The binder covers a patch of a thioredoxin domain-containing protein from Acariformes mites. An exposed tryptophan lies at one side of this patch, a loop carrying valine, threonine and serine runs alongside it, and two acidic residues sit at the edge.

Target sequence: MSINRLAVNSRKVFVLNSRLNAIKWRTICTTNSLKDIFKIQDENDFKDKVLNNKNVVIVDFHATWCGPCKLLKPRLETIIGANSGKGLDLAEVDVDENETIASQYQVTSVPTVFAMSGGKIVDQFIGLKDEDQLRAFVGKALKE

Starting binder, an 86-residue minibinder: NNKIKKKIIKILKKLKKEFKRAIKKKGGNEKIIKKYAYSIYKKLKKYYKDDREIRKLVKYLEKFVKKGKYQRALIILTYLIQLVEA

Co-folded model of the target and the binder:
């Protein structure tokens, strides 16, 4: 358990804080090409990867106990992957790990999804959407 | 059946208002919150005992209310209302 913290070979630095820079890798994880998808760790991470991001950022507020969230996440990841290189990123915000961010944006239900551009919310929805609905949501946000 | 469902939804919505009040004022009437929460735990455990998802959410709700984590409790409660209304 604690070994994961020290022996993490994530090639992607999704983290972290003051820990050893050696913690930022994964073995041969091809998800390294998923630099368009961020798991938000804290408020500073959100500022850097969402608020100060020049791309359109889809922000998915979710929780591990939320059934619809578990169905939505892979659909969003598929849409992001299909739009690689088009100025589109995904930020995943676990509301239990990021209570302050969830409160700041007045998130009272999960899943809640924002489309953010220039640090501002330009569109949003609550609840589960199918892939066609997500493509429309993302397409609209990219035309902003 | 529908009568019980409506009663459960009514208590859930009252508790939701108390959570919102507690979040806005940095704390609320803890006694009132625990009274409504306890009432709803009993009803959900009795009438939805075979619903694995609702039972799991009740456990999370109990945990967060006990710790005074009303923002997270509110999110769970909102989801519970949706499940019961469906």
């Amino acid at each position: 358990m604690s070994i994961n913290r020290l022996a993490v070979n994530s090639r992607k630095v999704f983290v972290l804080n003051s820990r050893l820079n050696a913690i930022k890798w994964r073995t041969i994880c091809t998800t390294n090409s998923l630099k368009d998808i961020f798991k938000i760790q804290d408020e500073n991470d959100f500022k850097d990867k969402v608020l100060n991001n020049k791309n359109v950022v889809i922000v998915d507020f979710h929780a591990t106990w939320c059934g619809p969230c578990k169905l939505l996440k892979p659909r969003l990841e598929t849409i992001i992957g299909a739009n690689s290189g088009k100025g589109l990123d995904l930020a995943e915000v676990d509301v239990d790990e990021n209570e302050t961010i969830a409160s700041q944006y007045q998130v009272t239900s999960v899943p809640t999804v924002f489309a953010m551009s220039g640090g501002k919310i330009v569109d949003q929805f609550i609840g589960l959407k199918d892939e066609d609905q997500l493509r429309a949501f993302v397409g609209k946000a990219l035309k902003e | 059946n529908n009568k019980i469902k409506k009663k459960i939804i009514k208590i859930l919505k009252k508790l939701k208002k108390e959570f919102k009040r507690a979040i806005k004022k940095k704390g609320g009437n803890e006694k009132i919150i625990k009274k409504y929460a306890y009432s709803i735990y009993k009803k959900l455990k009795k009438y939805y005992k075979d619903d694995r998802e609702i039972r799991k959410l009740v456990k999370y709700l109990e945990k967060f209310v006990k710790k005074g984590k009303y923002q997270r409790a509110l999110i769970i409660l909102t989801y519970l209302i949706q499940l019961v209304e469906a």

Every structure and outcome here is computed: a predictive model, with no assay behind it, decides how each design ranks.

At the start, binder Leu57 and Tyr60 in helix 3 and Ile75, Ile76 and Tyr79 in helix 4 gather around target Trp65. Helix 4 also follows the target loop from Val107 to Val110 and reaches the acidic pair, Asp96 and Glu99. Each step makes one change to the incumbent, the best design so far.

## Step 1: Glu53→Arg

With Glu53→Arg, the design ranks about level with the incumbent. Binder Glu53, in helix 3, only grazes target Gly67, which has no side chain to pair with a charge. The model cannot place the variant confidently, so any arginine contacts are unknown. The change is not kept.

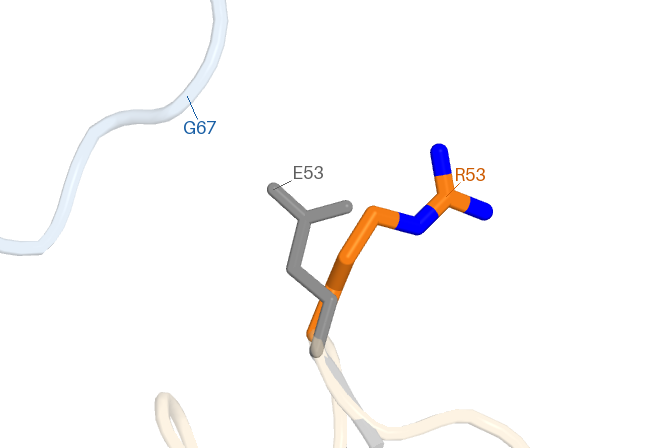
Glu53→Arg beside target Gly67, with the old side chain in gray, the new one in orange and target residues in blue. In every panel, a dashed line is a polar contact in that particular model; the description keeps to bonds found in a majority of the models.

## Step 2: Glu53→Lys

Glu53→Lys leaves the ranking essentially unchanged. This second charge reversal also yields an uncertain pose. The similar results suggest that charge matters little at this fringe of the interface, and the glutamate stays.

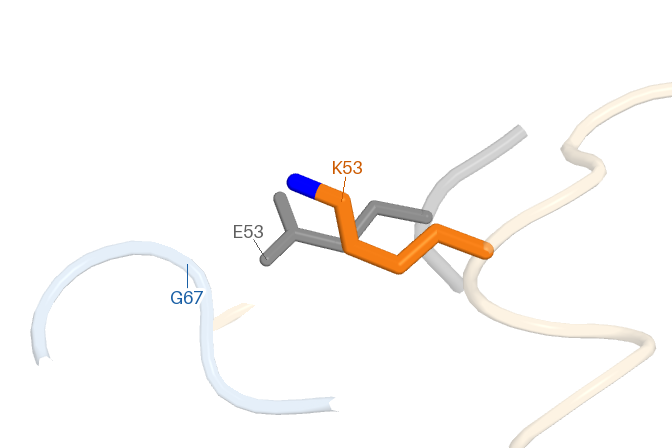
Glu53→Lys near target Gly67.

## Step 3: Lys69→Arg

By the model, Lys69→Arg makes the design neither more nor less likely to bind. Binder Lys69, in the loop before helix 4, has only slight contact with target Glu99, whereas arginine forms a salt bridge with it. An exposed ion pair competes with water, which may explain why it brings no gain. Lysine is retained.

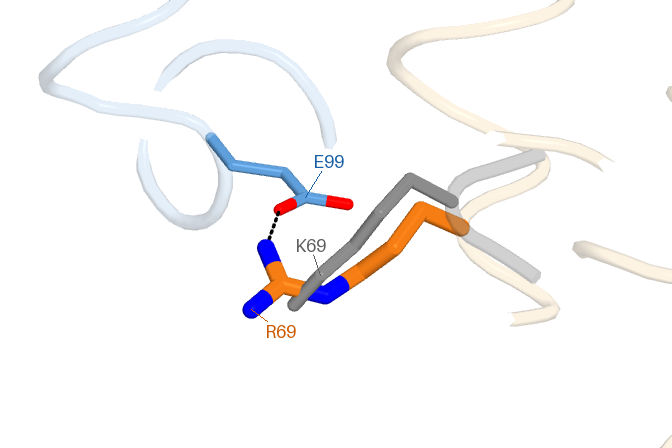
Lys69→Arg with target Glu99.

## Step 4: Gln82→Ser

The Gln82→Ser variant ranks much as the incumbent does. Binder Gln82, late in helix 4, brushes target Ser109, and the shorter serine has no consistent contact with the target. There seems to be little to lose here in this design, and the change is set aside.

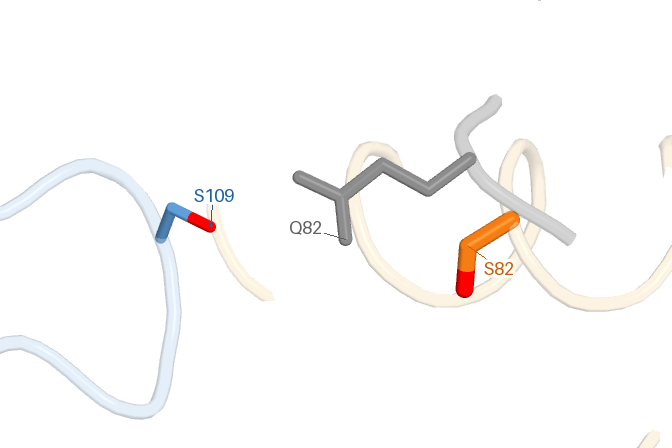
Gln82→Ser next to target Ser109.

## Step 5: Tyr60→Trp

Tyr60→Trp ranks lower. Binder Tyr60 rests against target Trp65, but with tryptophan in its place the model finds no dependable arrangement of the complex. A broader, rigid ring may be hard to accommodate among the side chains already surrounding Trp65. The incumbent stands.

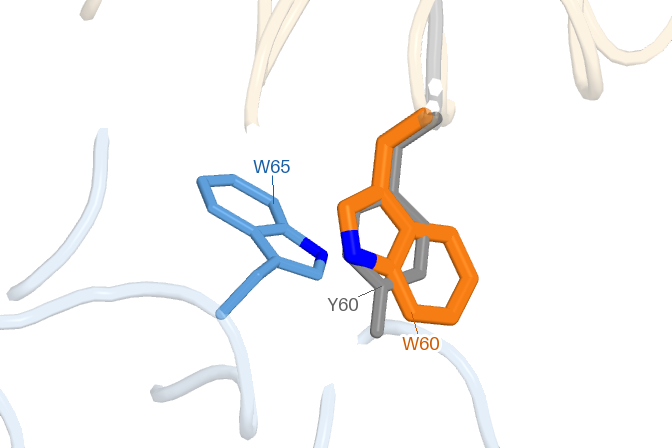
Tyr60→Trp beside target Trp65.

## Step 6: Thr78→Ile

After Thr78→Ile, the design is less likely to bind, by the model, and is dropped. Binder Thr78, in helix 4, hydrogen-bonds to the backbone of target Thr108 and lies against Ser109. Isoleucine keeps the branched shape but adds bulk and lacks the hydroxyl, a plausible cost beside a polar backbone. Its pose is uncertain.

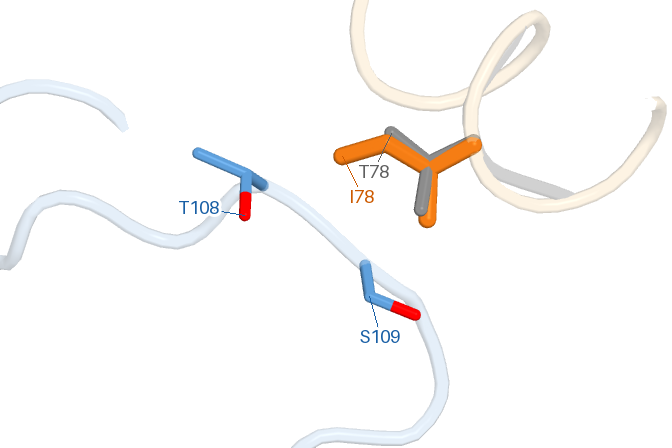
Thr78→Ile, laid onto the earlier design's pose, with target Thr108 and Ser109.

## Step 7: Thr78→Gln

Thr78→Gln also ranks below the incumbent. Glutamine can form hydrogen bonds, but its amide sits farther from the helix than threonine's hydroxyl, and no reliable pose emerges. Both replacements suggest that the site beside target Thr108 suits a short polar group. Threonine stays.

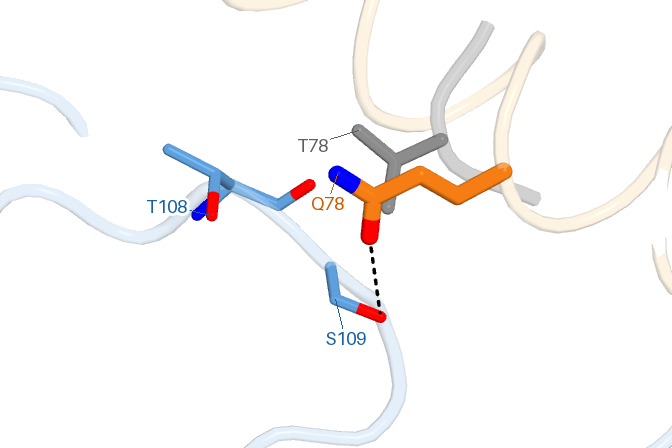
Thr78→Gln with target Thr108 and Ser109.

## Step 8: Leu57→Tyr

The model rates the Leu57→Tyr design less likely to bind. Binder Leu57 presses an aliphatic side chain against target Trp65. Tyrosine substitutes a long, rigid ring with a polar tip, which may fit that space poorly, although the placement is too uncertain to show a clash. The change is discarded.

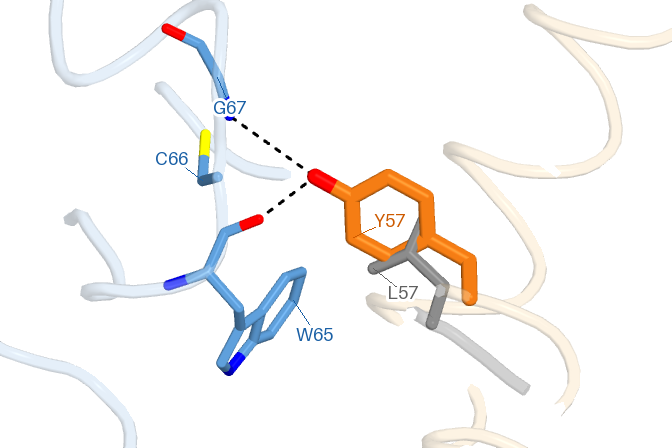
Leu57→Tyr near target Trp65, Cys66 and Gly67.

## Step 9: Ile75→Tyr

Ile75→Tyr lowers the ranking. Binder Ile75 sits at the center of the interface, touching target Trp65, Val95, Thr108, Ser109 and Val110. The tyrosine variant has no well-defined pose. A likely reading is that this enclosed, largely nonpolar site suits a compact hydrocarbon better than a phenol ring, and isoleucine remains.

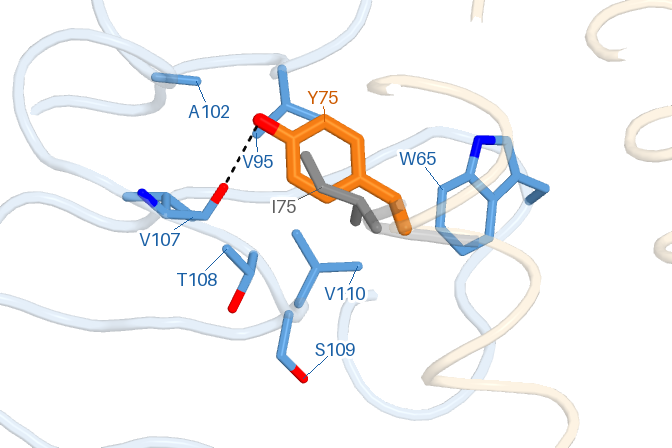
Ile75→Tyr among target Trp65, Val95, Ala102 and Val107 to Val110.

## Step 10: Ile75→Glu

With Ile75→Glu, binding is less likely, by the model. The change would put a carboxylate where isoleucine meets target Trp65, Val95 and Val110, none of which offers a positive charge. Shielding that group from water is probably costly, though the prediction leaves the binder's position unresolved. The incumbent holds.

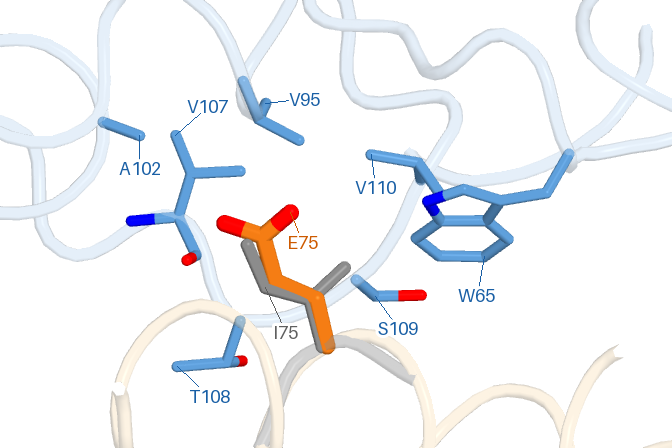
Ile75→Glu, laid onto the earlier design's pose, among target Trp65, Val95, Ala102 and Val107 to Val110.

## Step 11: Arg72→Lys

The Arg72→Lys design ranks lower and is not kept. Binder Arg72, early in helix 4, lies against target Asp96 and Glu99, hydrogen-bonding to the backbone of the first and forming a salt bridge with the second. Lysine preserves the charge, yet the model is unsure how the variant docks. Arginine's broad guanidinium group, able to engage several partners at once, may be what counts.

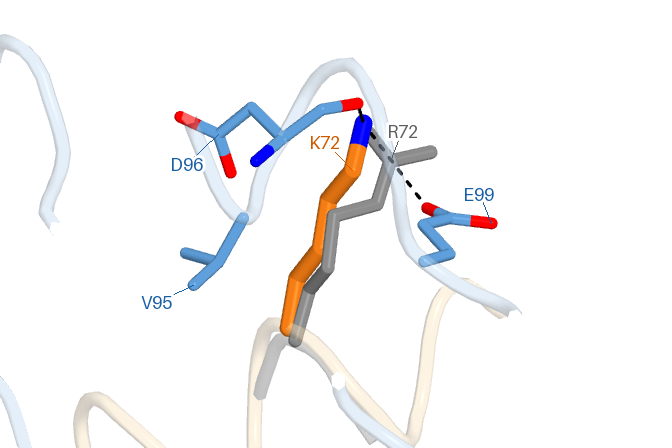
Arg72→Lys with target Val95, Asp96 and Glu99.

## Step 12: Leu57→His

Leu57→His puts the design lower in the ranking. Histidine is smaller than tyrosine, but it likewise replaces leucine's contact with target Trp65 by a rigid, partly polar ring, and again the pose is unreliable. Shape and polarity may therefore matter more than size alone. Leucine is retained.

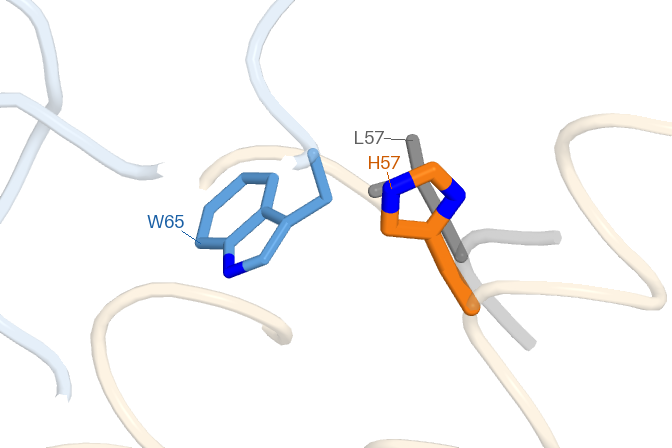
Leu57→His beside target Trp65.

## Step 13: Lys69→Glu

Lys69→Glu makes no clear difference to the rank. A negative charge near target Glu99 might be expected to repel it, but the variant cannot be placed with confidence, so its contacts offer no explanation. With arginine also neutral in effect, binder position 69 appears to carry little weight. The incumbent is unchanged.

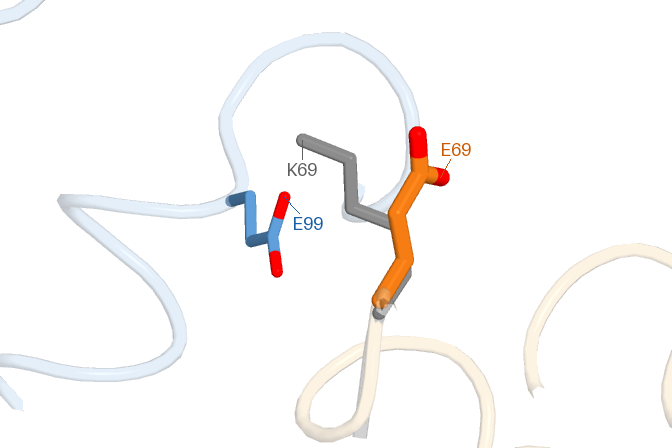
Lys69→Glu near target Glu99.

## Step 14: Glu53→Met

The Glu53→Met design is about as likely to bind as the incumbent, by the model. Glutamate's faint contact with target Gly67 gives way to a faint contact between methionine and target Trp65. Binder position 53 is probably too peripheral for a nonpolar side chain to bury much surface, and the change is left behind.

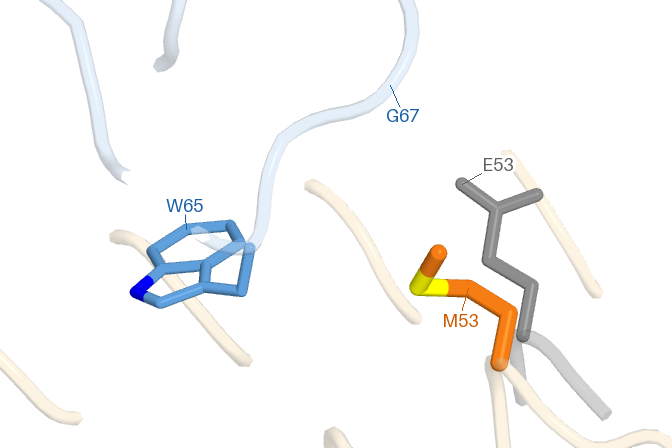
Glu53→Met with target Trp65 and Gly67.

## Step 15: Leu57→Met

Leu57→Met ranks far higher, and this design becomes the incumbent. Methionine lies against target Trp65 just as leucine does, so the contacts alone do not explain the size of the gain. Its unbranched, flexible chain and polarizable sulfur may settle against the indole ring more closely than leucine's forked end or the stiff rings of tyrosine and histidine.

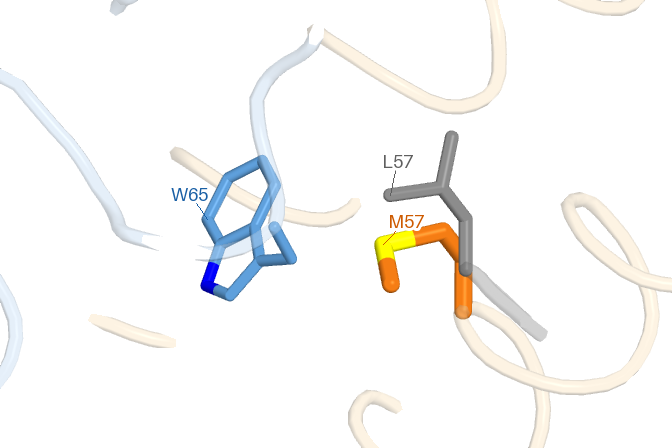
Leu57→Met against target Trp65.

## Step 16: Tyr60→Arg

Adding Tyr60→Arg to the Met57 design makes it more likely to bind, by the model, and the change is carried forward. Arginine keeps the contact with target Trp65, while binder Gln71 gains one with target Ala102. A flexible chain ending in a flat cation can suit an aromatic face, possibly through a cation–π interaction. That adaptability could explain why arginine fares better than tyrosine, whereas tryptophan, tried alongside Leu57, fares worse.

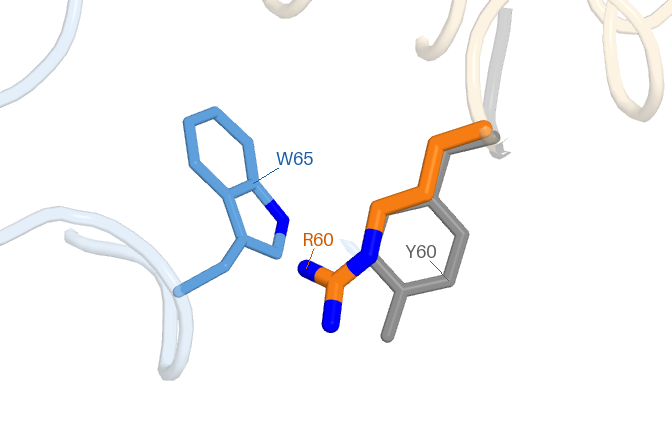
Tyr60→Arg against target Trp65.

## Step 17: Gln71→Arg

Gln71→Arg ranks lower than the incumbent and is dropped. Binder Gln71, at the start of helix 4, touches target Ala102 and Ser103 and hydrogen-bonds to the backbone of Val107. Arginine keeps only the Ser103 contact, and binder Thr78 also stops packing against target Thr108. The longer side chain probably cannot reproduce the amide's fit and may shift the helix along the loop.

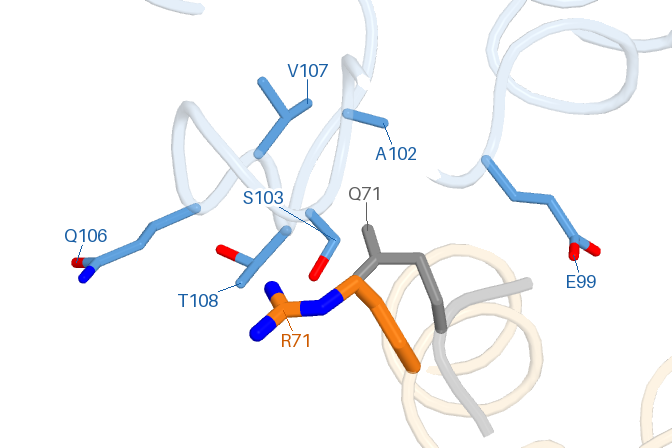
Gln71→Arg with target Glu99, Ala102, Ser103, Gln106, Val107 and Thr108.

## The resulting design

The best design overall comes from step 16 and carries Leu57→Met and Tyr60→Arg. It ranks far higher than the start, and its interface is predicted with confidence.

Final sequence: NNKIKKKIIKILKKLKKEFKRAIKKKGGNEKIIKKYAYSIYKKLKKYYKDDREIRKMVKRLEKFVKKGKYQRALIILTYLIQLVEA

Several unchanged binder residues have different contacts in this model. Arg72 now forms its salt bridge with target Asp96, Lys69 pairs with Glu99, Tyr79 hydrogen-bonds to the backbone of Gly67, and Gln82 hydrogen-bonds to Ser109. These differences cannot be assigned to either change alone.

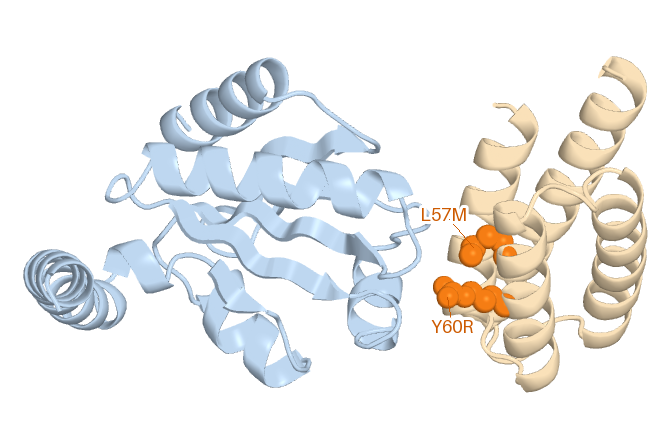
The whole final complex, with the target in pale blue, the binder in pale orange and the side chains that differ from the start as orange spheres.

## What this target wants

The predictions favor enclosing target Trp65 with adaptable side chains: methionine at binder position 57, which gives the largest gain, and arginine at 60. Tyrosine or histidine at 57 and tryptophan at 60 are disfavored. Binder Ile76 and Tyr79 also surround Trp65, though neither is varied here. At the center, the model prefers a compact, nonpolar isoleucine at 75, against target Trp65, Val95 and Val110, to a bulky ring or a negative charge.

Along the target loop, the predictions favor polar groups of suitable reach: binder Gln71 for the Val107 backbone and Thr78 for the Thr108 backbone. Larger replacements rank lower at both. Beside target Asp96 and Glu99, arginine at 72 is preferred to lysine despite their shared charge. Binder positions 53, 69 and 82 respond little to the changes tried, and even an added salt bridge at that rim brings no predicted benefit.